Scientist: The target is large ribosomal subunit protein bL28 from Orientia tsutsugamushi: MSRVCELTGVSVQSGHNVSHSQRKTKRKFLPNLQNVSLFSDSLKKAFKFKVVARAIRTLDKVGGLDCYLLSASDKILSKFAIEVKKIIKNNGSKSS

The starting antibody Fv, with heavy (HC) and light (LC) chains each numbered sequentially, is: VH: EVQLVESGGGLVQPGGSLRLSCAASGFEAKAGYIHWVRQAPGKGLEWVASIYFLFNHTYYADSVKGRFTISADTSKNTAYLQMNSLRAEDTAVYYCARRGIFSSFAYWGQGTLVTVSS VL: DIQMTQSPSSLSASVGDRVTITCRASQSIDNLVAWYQQKPGKAPKLLIYSTSNLQSGVPSRFSGSRSGTDFTLTISSLQPEDFATYYCQQLGSSPYTFGQGTKVEIK

Backbone model:
Amino acid sequence: MSRVCELTGVSVQSGHNVSHSQRKTKRKFLPNLQNVSLFSDSLKKAFKFKVVARAIRTLDKVGGLDCYLLSASDKILSKFAIEVKKIIKNNGSKSS
Amino acid sequence: EVQLVESGGGLVQPGGSLRLSCAASGFEAKAGYIHWVRQAPGKGLEWVASIYFLFNHTYYADSVKGRFTISADTSKNTAYLQMNSLRAEDTAVYYCARRGIFSSFAYWGQGTLVTVSS
Amino acid sequence: DIQMTQSPSSLSASVGDRVTITCRASQSIDNLVAWYQQKPGKAPKLLIYSTSNLQSGVPSRFSGSRSGTDFTLTISSLQPEDFATYYCQQLGSSPYTFGQGTKVEIK
């Protein structure tokens, strides 16, 4: 739950059981998530998400938070990310 | 890599018109977000206009509202700034910029000079 | 509109000096401040985002900090390539206003 990227749904693997080194693989089990403030240009505000570093590169390629959220499946997004996506959609439909 | 290239600057008389282009590469243009920032000679930076292509939302500084129009052609990966009713105070280098995901303007073009003189 | 009051407007310094430039926001903007370096005839180059985060490729002698609505860019040991004009920018709300700039000149 808390070890899942809010924007991609990727979890850091809890570990592989290799018969001879289970202890060593467990040292890498915690997700490497970082809290980042990502700016929504349409809402003119930043929102905090817990993400993996790969998500940051993806956001930059796609052109930002708004474009990413609107194209992403709700199935991979956190509840908070879905709520932000809804706000972005509502703002877009009101303005022209 | 993200690249932005401005063009269309030049010399124009007061009351005249000019169209600037910002050609973008290295990201999906239809999802792109472009800002125009200008710098008068010897002066600081001033935000001018922004377009968010996905919703066709446009935003303007008060100093240019009603005179400037920002638009985009996603098939050409290009944003435009149509500048009408130009005044001497519009003389500046015009940069296009794209916001990075941490809200800063991480990507800038080289600028194009617009000179408005009588 | 949020005003960014940048000081000083210019300074003279020698290579090796510690240089400090400040911006004061007219209201709270969280940590949403960027710092840019601009050399004559060139576009601005992003140095610092979100108050204190170093942009990729920027030397570690550059740093940023905040105290309330006061934001600071520091160059710990000035190098010859650092003589330029520096701008802060607030990104808390549109219009995304810039400070007026600080010209750093060789002494």

All structures and binding outcomes here are computed predictions, not experimental measurements.

What does HC Tyr52His + Arg99Gln do?

Colleague: It ranks lower than the starting design, which remains the incumbent. Originally, HC Tyr52 rests against target Ser42 and Asp66, while HC Arg99 lies against target Phe39 and forms a salt bridge with Asp41. The variant has no reliable bound structure, so a cost from the smaller ring or the lost charge is only an inference.

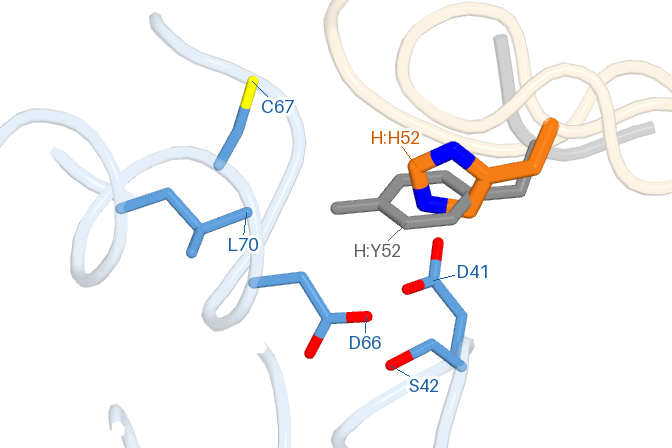
HC Tyr52His is shown with the old side chain in gray, the new one in orange, and target residues including Ser42 and Asp66 in blue. Dashes in these pictures mark polar contacts in a single prediction; some don't hold up in repeat predictions, and the text doesn't count them.

Scientist: What about HC Ala31Tyr + Arg99Gln?

Colleague: The calculation disfavors it. HC Ala31 contacts target Cys67, and tyrosine adds considerable bulk there, while glutamine again removes a positive charge facing target Asp41. The new contacts are uncertain, and neither substitution can be blamed alone.

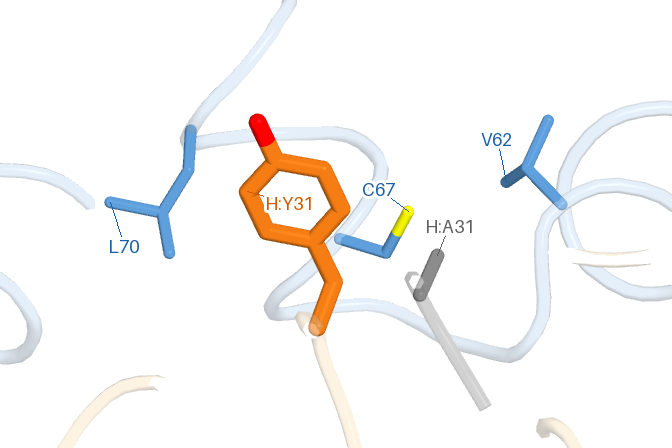
HC Ala31Tyr is shown beside target Val62, Cys67 and Leu70.

Scientist: And HC Leu54Phe + LC Leu91Arg?

Colleague: That pair is expected to reduce affinity. HC Leu54 makes a hydrophobic contact with target Leu70, and LC Leu91 just grazes target Phe39. A larger ring or a new charge might fit poorly beside these nonpolar residues, but the variant cannot be placed confidently enough to tell.

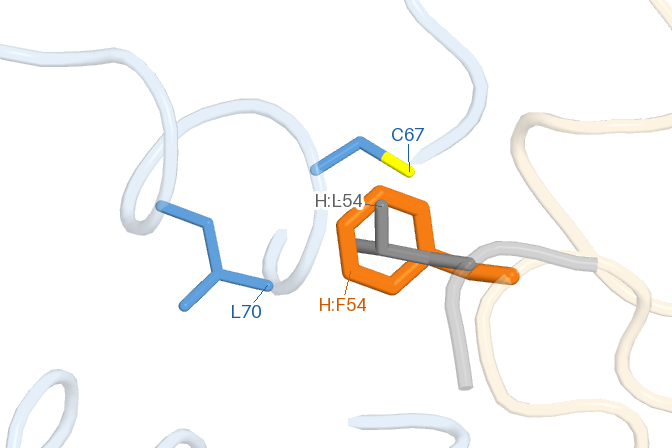
HC Leu54Phe appears with target Cys67 and Leu70.

Scientist: How does HC Arg99Gln + LC Ser94Tyr fare?

Colleague: The predicted effect is negative. LC Ser94 hardly reaches target Lys44, so the more substantial contacts at stake are those of HC Arg99 with target Phe39 and Asp41. No dependable complex emerges, though the recurrence of HC Gln99 in disfavored variants makes it a suspect.

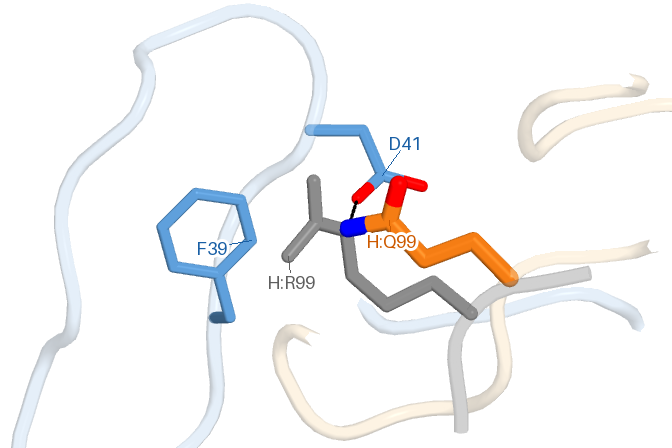
HC Arg99Gln is drawn with target Phe39 and Asp41.

Scientist: What happens with HC Tyr33Arg + Arg98Lys?

Colleague: It ranks about level, so the incumbent stays. Like the tyrosine, HC Arg33 contacts target Asp41 and hydrogen-bonds to its backbone, and it adds a salt bridge to that residue. However, HC Lys98 makes no lasting contact, whereas the arginine pairs with target Asp60 and rests on Gly63. Lysine keeps the charge but lacks arginine's broad hydrogen-bonding group. A gain and a loss may be cancelling.

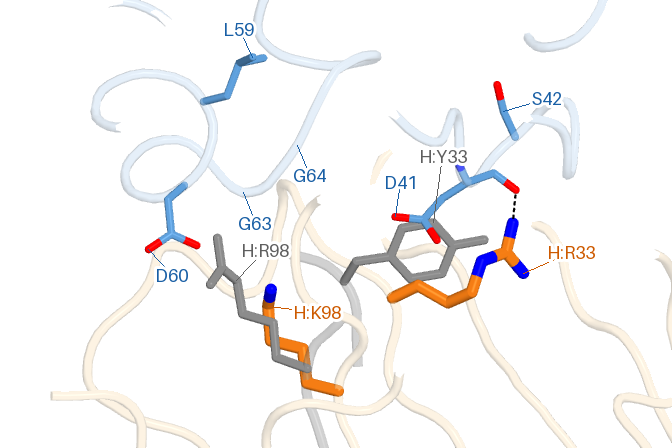
HC Tyr33Arg + Arg98Lys is shown among target residues including Asp41, Asp60 and Gly63.

Scientist: And HC Arg99Glu + Ile101Val?

Colleague: This variant ranks lower. HC Ile101 nestles among target Leu38, Ile56, Leu59 and Asp60, with a backbone hydrogen bond to Phe39. Valine shortens that side chain, while HC Glu99 reverses the charge facing target Asp41. Repulsion is plausible, but there is no trustworthy bound geometry to confirm it.

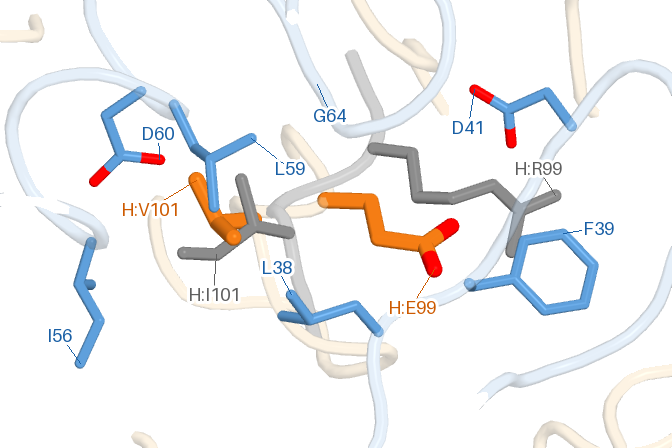
HC Arg99Glu + Ile101Val appears with target residues including Phe39, Asp41, Ile56 and Leu59.

Scientist: What comes of HC Tyr33Arg + Arg99Gln?

Colleague: It is disfavored by the calculation. Both original residues engage target Asp41, and the variant effectively moves a positive charge from one loop to another. Its placement is unresolved, but arginine at HC position 33 apparently cannot stand in for the one at 99.

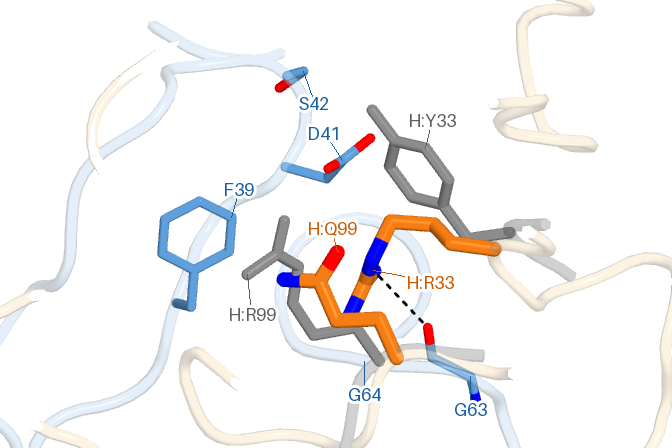
HC Tyr33Arg + Arg99Gln is drawn near target Phe39, Asp41 and Ser42.

Scientist: How about HC Leu54Phe + Phe55Leu?

Colleague: The swap is expected to reduce affinity. Both original residues touch target Leu70, and HC Phe55 also reaches target Ile88 and Gly92. Overall composition is unchanged, which suggests that shape matters at each site, although the new arrangement cannot be modelled with confidence.

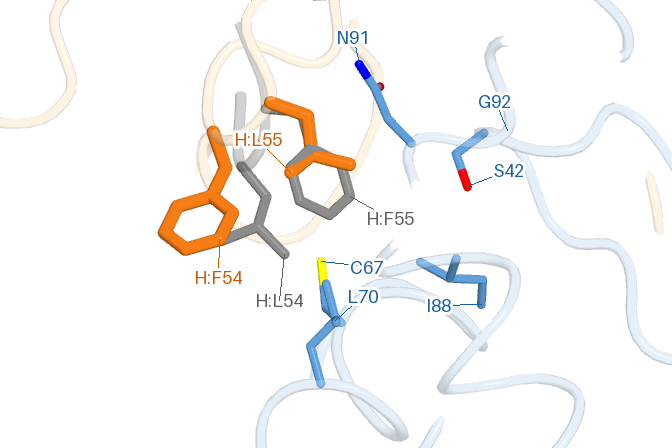
HC Leu54Phe + Phe55Leu is shown with target residues including Leu70, Ile88 and Gly92.

Scientist: And HC Leu54Ile + Phe55Leu?

Colleague: Its predicted effect is also negative, and its binding mode is unclear. This variant and the previous one both remove the HC Phe55 ring from target Leu70, Ile88 and Gly92. Leucine may cover that surface less well, but HC position 54 changes in both cases too.

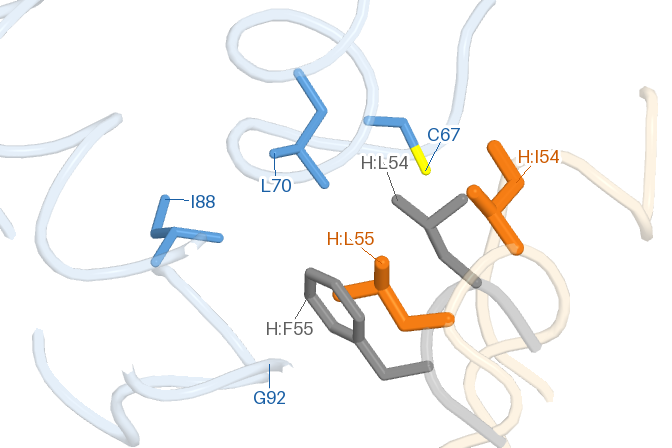
HC Leu54Ile + Phe55Leu appears beside target Cys67, Leu70, Ile88 and Gly92.

Scientist: What does HC Arg99Asp + LC Ser94Leu give?

Colleague: It ranks lower. Aspartate replaces the salt bridge partner of target Asp41 with a like charge, while leucine alters a marginal contact with target Lys44. With no reliable structure, I can only infer that an acid is unwelcome at HC position 99, consistent with the glutamate variant.

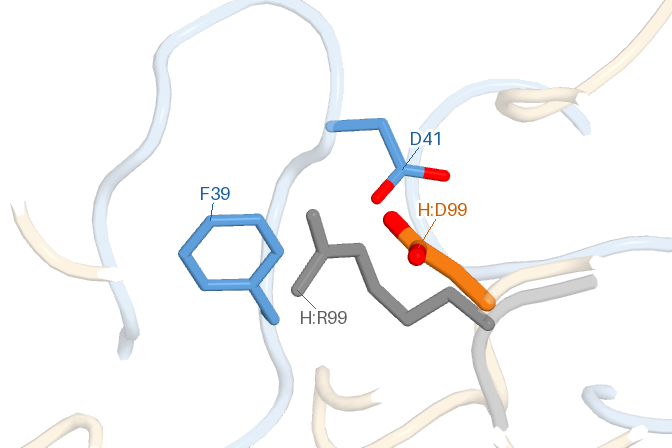
HC Arg99Asp is drawn beside target Phe39 and Asp41.

Scientist: What about HC Tyr33Arg + His57Asp?

Colleague: The calculation disfavors the pair. In the incumbent, HC Tyr33 hydrogen-bonds to the backbone of target Asp41, and HC His57 leans on target Ser95. Both rings give way to charged groups, but the resulting complex is too uncertain for contacts to explain the outcome.

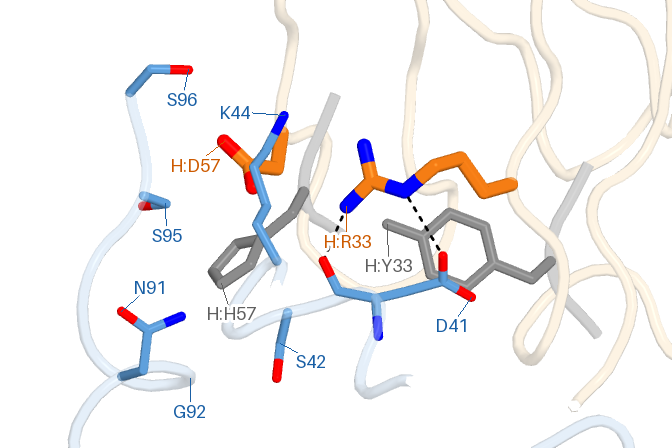
HC Tyr33Arg + His57Asp is shown with target residues including Asp41, Lys44 and Ser95.

Scientist: And HC Phe102Leu + LC Ser94Ala?

Colleague: Affinity is expected to fall. HC Phe102 sits against the hydrophobic target residues Leu38 and Ile56, while LC Ser94 only skims target Lys44. Leucine might fill the hydrophobic site less fully, though no convincing bound arrangement is available to check that.

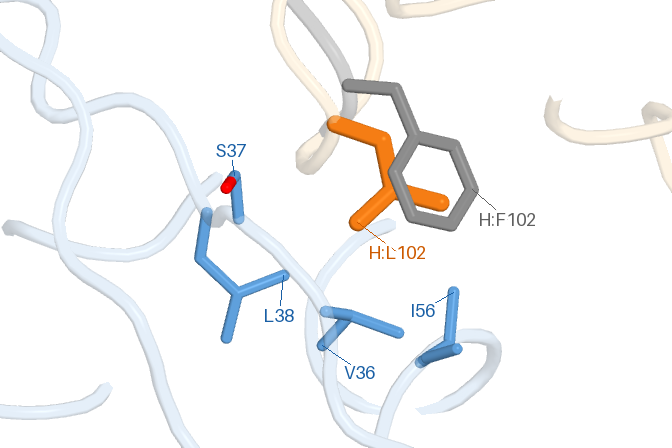
HC Phe102Leu appears with target Val36, Ser37, Leu38 and Ile56.

Scientist: How does HC Arg99Leu + LC Tyr96Ala compare?

Colleague: The predicted effect is roughly neutral, leaving the starting design as incumbent. Neither new residue holds a steady contact, so the HC Arg99 interactions with target Phe39 and Asp41 disappear, as does the faint touch of LC Tyr96 on target Lys44. Also lost are the HC Ile101 backbone bond and HC Ser103 contact with target Phe39, and the HC Tyr107 hydrogen bond to target Asp60. LC Asp30 gains a hydrogen bond to target Ser37. These contacts hardly explain a tie, but the HC Arg99 salt bridge is evidently dispensable in this combination.

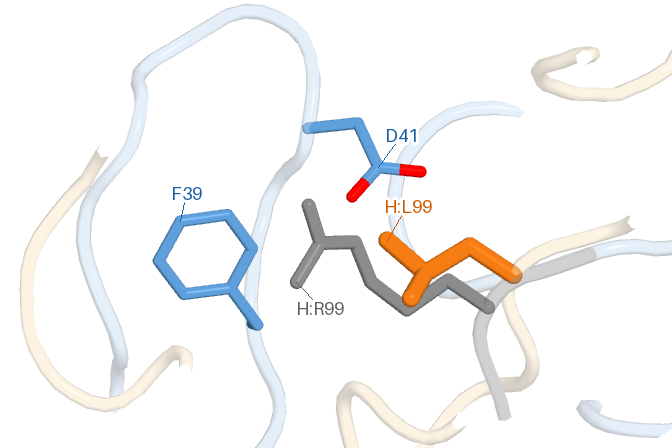
HC Arg99Leu is shown near target Phe39 and Asp41.

Scientist: What happens with HC Ala31Tyr + Ile101Val?

Colleague: It ranks far higher and becomes the incumbent. HC Tyr31 keeps alanine's contact with target Cys67 and extends to Leu70, a nonpolar helical surface suited to an aromatic ring. HC Val101 gives up target Leu38 and Ile56 but retains Leu59, Asp60 and the backbone bond to Phe39.

Elsewhere, HC Tyr33 gains a hydrogen bond from its own backbone to target Asp41 and a contact with target Lys44, to which HC Tyr59 now hydrogen-bonds. HC Leu54 and Phe55 leave target Leu70, and HC Phe102 leaves target Ile56. The interface seems to resettle, and neither substitution can take sole credit. Each also occurs in a disfavored variant lacking HC Arg99, so a pair's result can obscure a useful component.

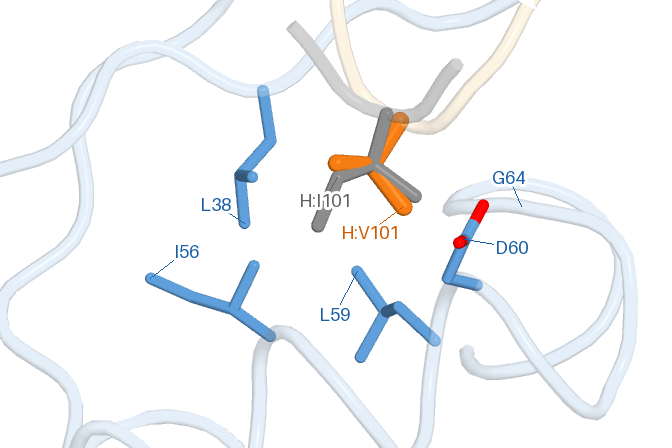
HC Ile101Val is drawn among target Leu38, Ile56, Leu59, Asp60 and Gly64.

Scientist: From that incumbent, what does HC Tyr31Phe + His57Tyr do?

Colleague: It is expected to reduce affinity and is not kept. HC Phe31 still meets target Cys67 and Leu70 and adds Asp66. Where HC His57 only brushes target Asn91 and Gly92, tyrosine hydrogen-bonds to the Asn91 backbone and touches Ser95. However, HC Tyr52 loses target Asp66, HC Phe55 loses target Ile88, and HC Tyr59 loses its hydrogen bond to target Lys44. Those losses may outweigh the local gains.

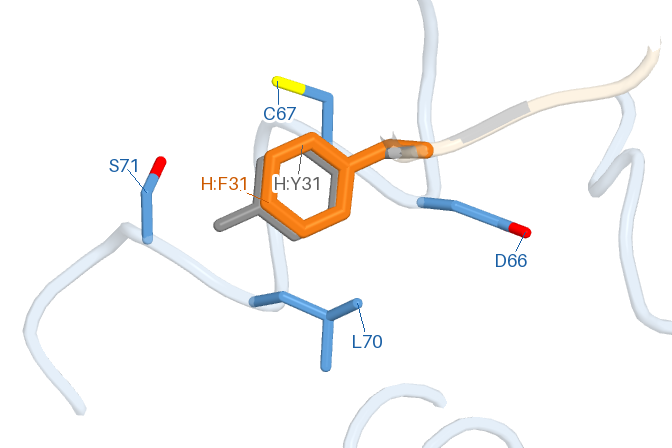
HC Tyr31Phe appears beside target Asp66, Cys67, Leu70 and Ser71.

Scientist: And HC Phe102Tyr + Ser103Gly?

Colleague: The calculation favors it, making it the new incumbent. Beforehand, HC Phe102 rests on target Leu38 and HC Ser103 on target Phe39. Afterward, the tyrosine only grazes target Ser37, Leu38, Phe39 and Ile56, and the glycine scarcely meets Phe39. These lighter contacts do not explain the gain. Glycine might let the loop adopt an easier conformation, but that is conjecture, and the two effects are not separated.

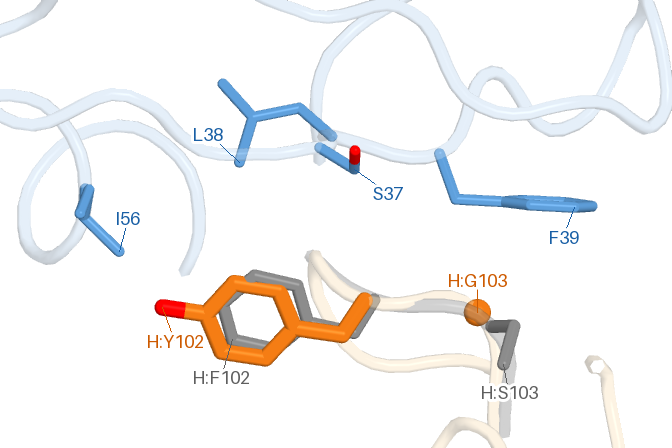
HC Phe102Tyr + Ser103Gly is shown with target Ser37, Leu38, Phe39 and Ile56.

Scientist: How does HC Tyr33Arg + LC Leu91Tyr fare on that background?

Colleague: It ranks far lower. HC Arg33 stays against target Asp41 and forms a salt bridge, but the tyrosine's backbone hydrogen bond to Asp41 and its contact with target Lys44 are gone. LC Tyr91 manages a glancing touch on target Phe39, where leucine has no stable contact. Meanwhile, HC Glu28 loses its backbone bond with target Val62, HC Tyr31 loses target Asp66, and HC Tyr52 loses target Asp41. The added charge pair seems a poor trade for that wider fit.

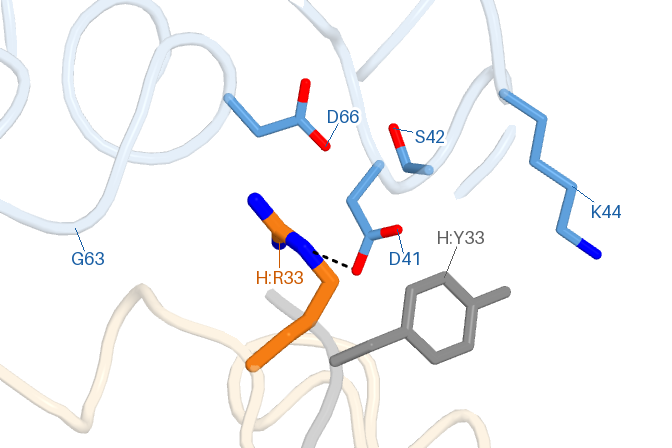
HC Tyr33Arg is drawn with target residues including Asp41, Ser42 and Lys44.

Scientist: What about HC His57Lys + Tyr107Gln?

Colleague: The predicted effect is negative, so the incumbent stands. There, HC His57 hydrogen-bonds to the backbone of target Lys94, whereas lysine bonds to target Asn91. HC Tyr107 lies against target Asp60 and hydrogen-bonds to it, but glutamine makes no persistent contact, perhaps for lack of reach. The HC Glu28 backbone bond with target Val62 also goes, along with a contact this incumbent makes between HC Val101 and target Leu38.

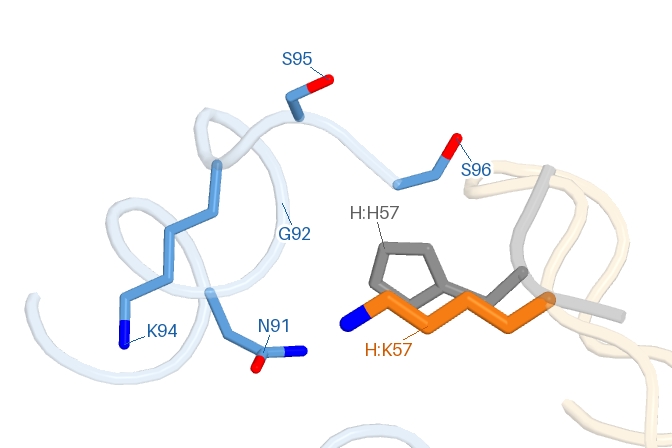
HC His57Lys appears with target residues including Asn91, Lys94 and Ser95.

Scientist: Which design is best overall?

Colleague: The one carrying HC Ala31Tyr + Ile101Val + Phe102Tyr + Ser103Gly, with LC unchanged. It ranks far higher than the start, and its interface is predicted with confidence. Its sequence is: VH: EVQLVESGGGLVQPGGSLRLSCAASGFEAKYGYIHWVRQAPGKGLEWVASIYFLFNHTYYADSVKGRFTISADTSKNTAYLQMNSLRAEDTAVYYCARRGVYGSFAYWGQGTLVTVSS VL: DIQMTQSPSSLSASVGDRVTITCRASQSIDNLVAWYQQKPGKAPKLLIYSTSNLQSGVPSRFSGSRSGTDFTLTISSLQPEDFATYYCQQLGSSPYTFGQGTKVEIK

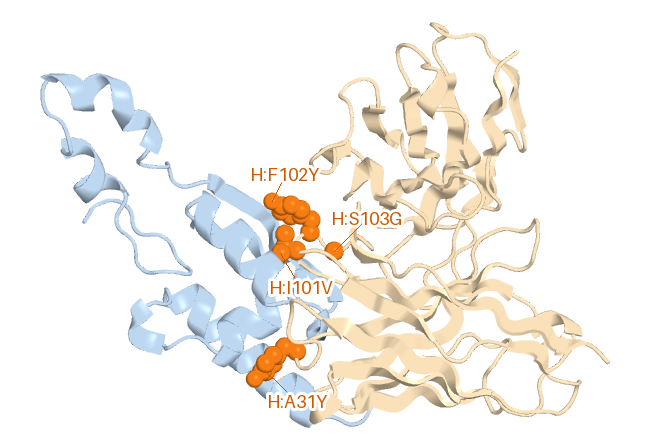
The whole final complex is shown with the target in pale blue, the binder in pale orange, and side chains that differ from the start as orange spheres.

Scientist: What does this target want from a binder?

Colleague: The predictions favor an interface carried mainly by HC, combining charge pairing with aromatic packing. HC Arg98 and Arg99 pair with target Asp60 and Asp41, respectively. Tyrosines offer both broad surfaces and hydrogen bonds: HC Tyr33 meets target Asp41 and Lys44, HC Tyr52 target Asp66, HC Tyr59 target Lys44, and HC Tyr107 target Asp60.

On the nonpolar patches, they favor HC Tyr31 over target Cys67 and Leu70, HC Phe55 against target Ile88, and a compact HC Val101 beside target Leu38 and Leu59. Backbone bonds join HC Val101 to target Phe39 and HC Glu28 to target Val62. HC Tyr102 and Gly103 are favored together despite little direct contact.

The predictions argue against glutamine or an acid at HC position 99, leucine at HC position 55, and arginine at HC position 33, although each warning comes from paired substitutions. They also discourage gaining a local bond at the expense of contacts across the neighboring loops.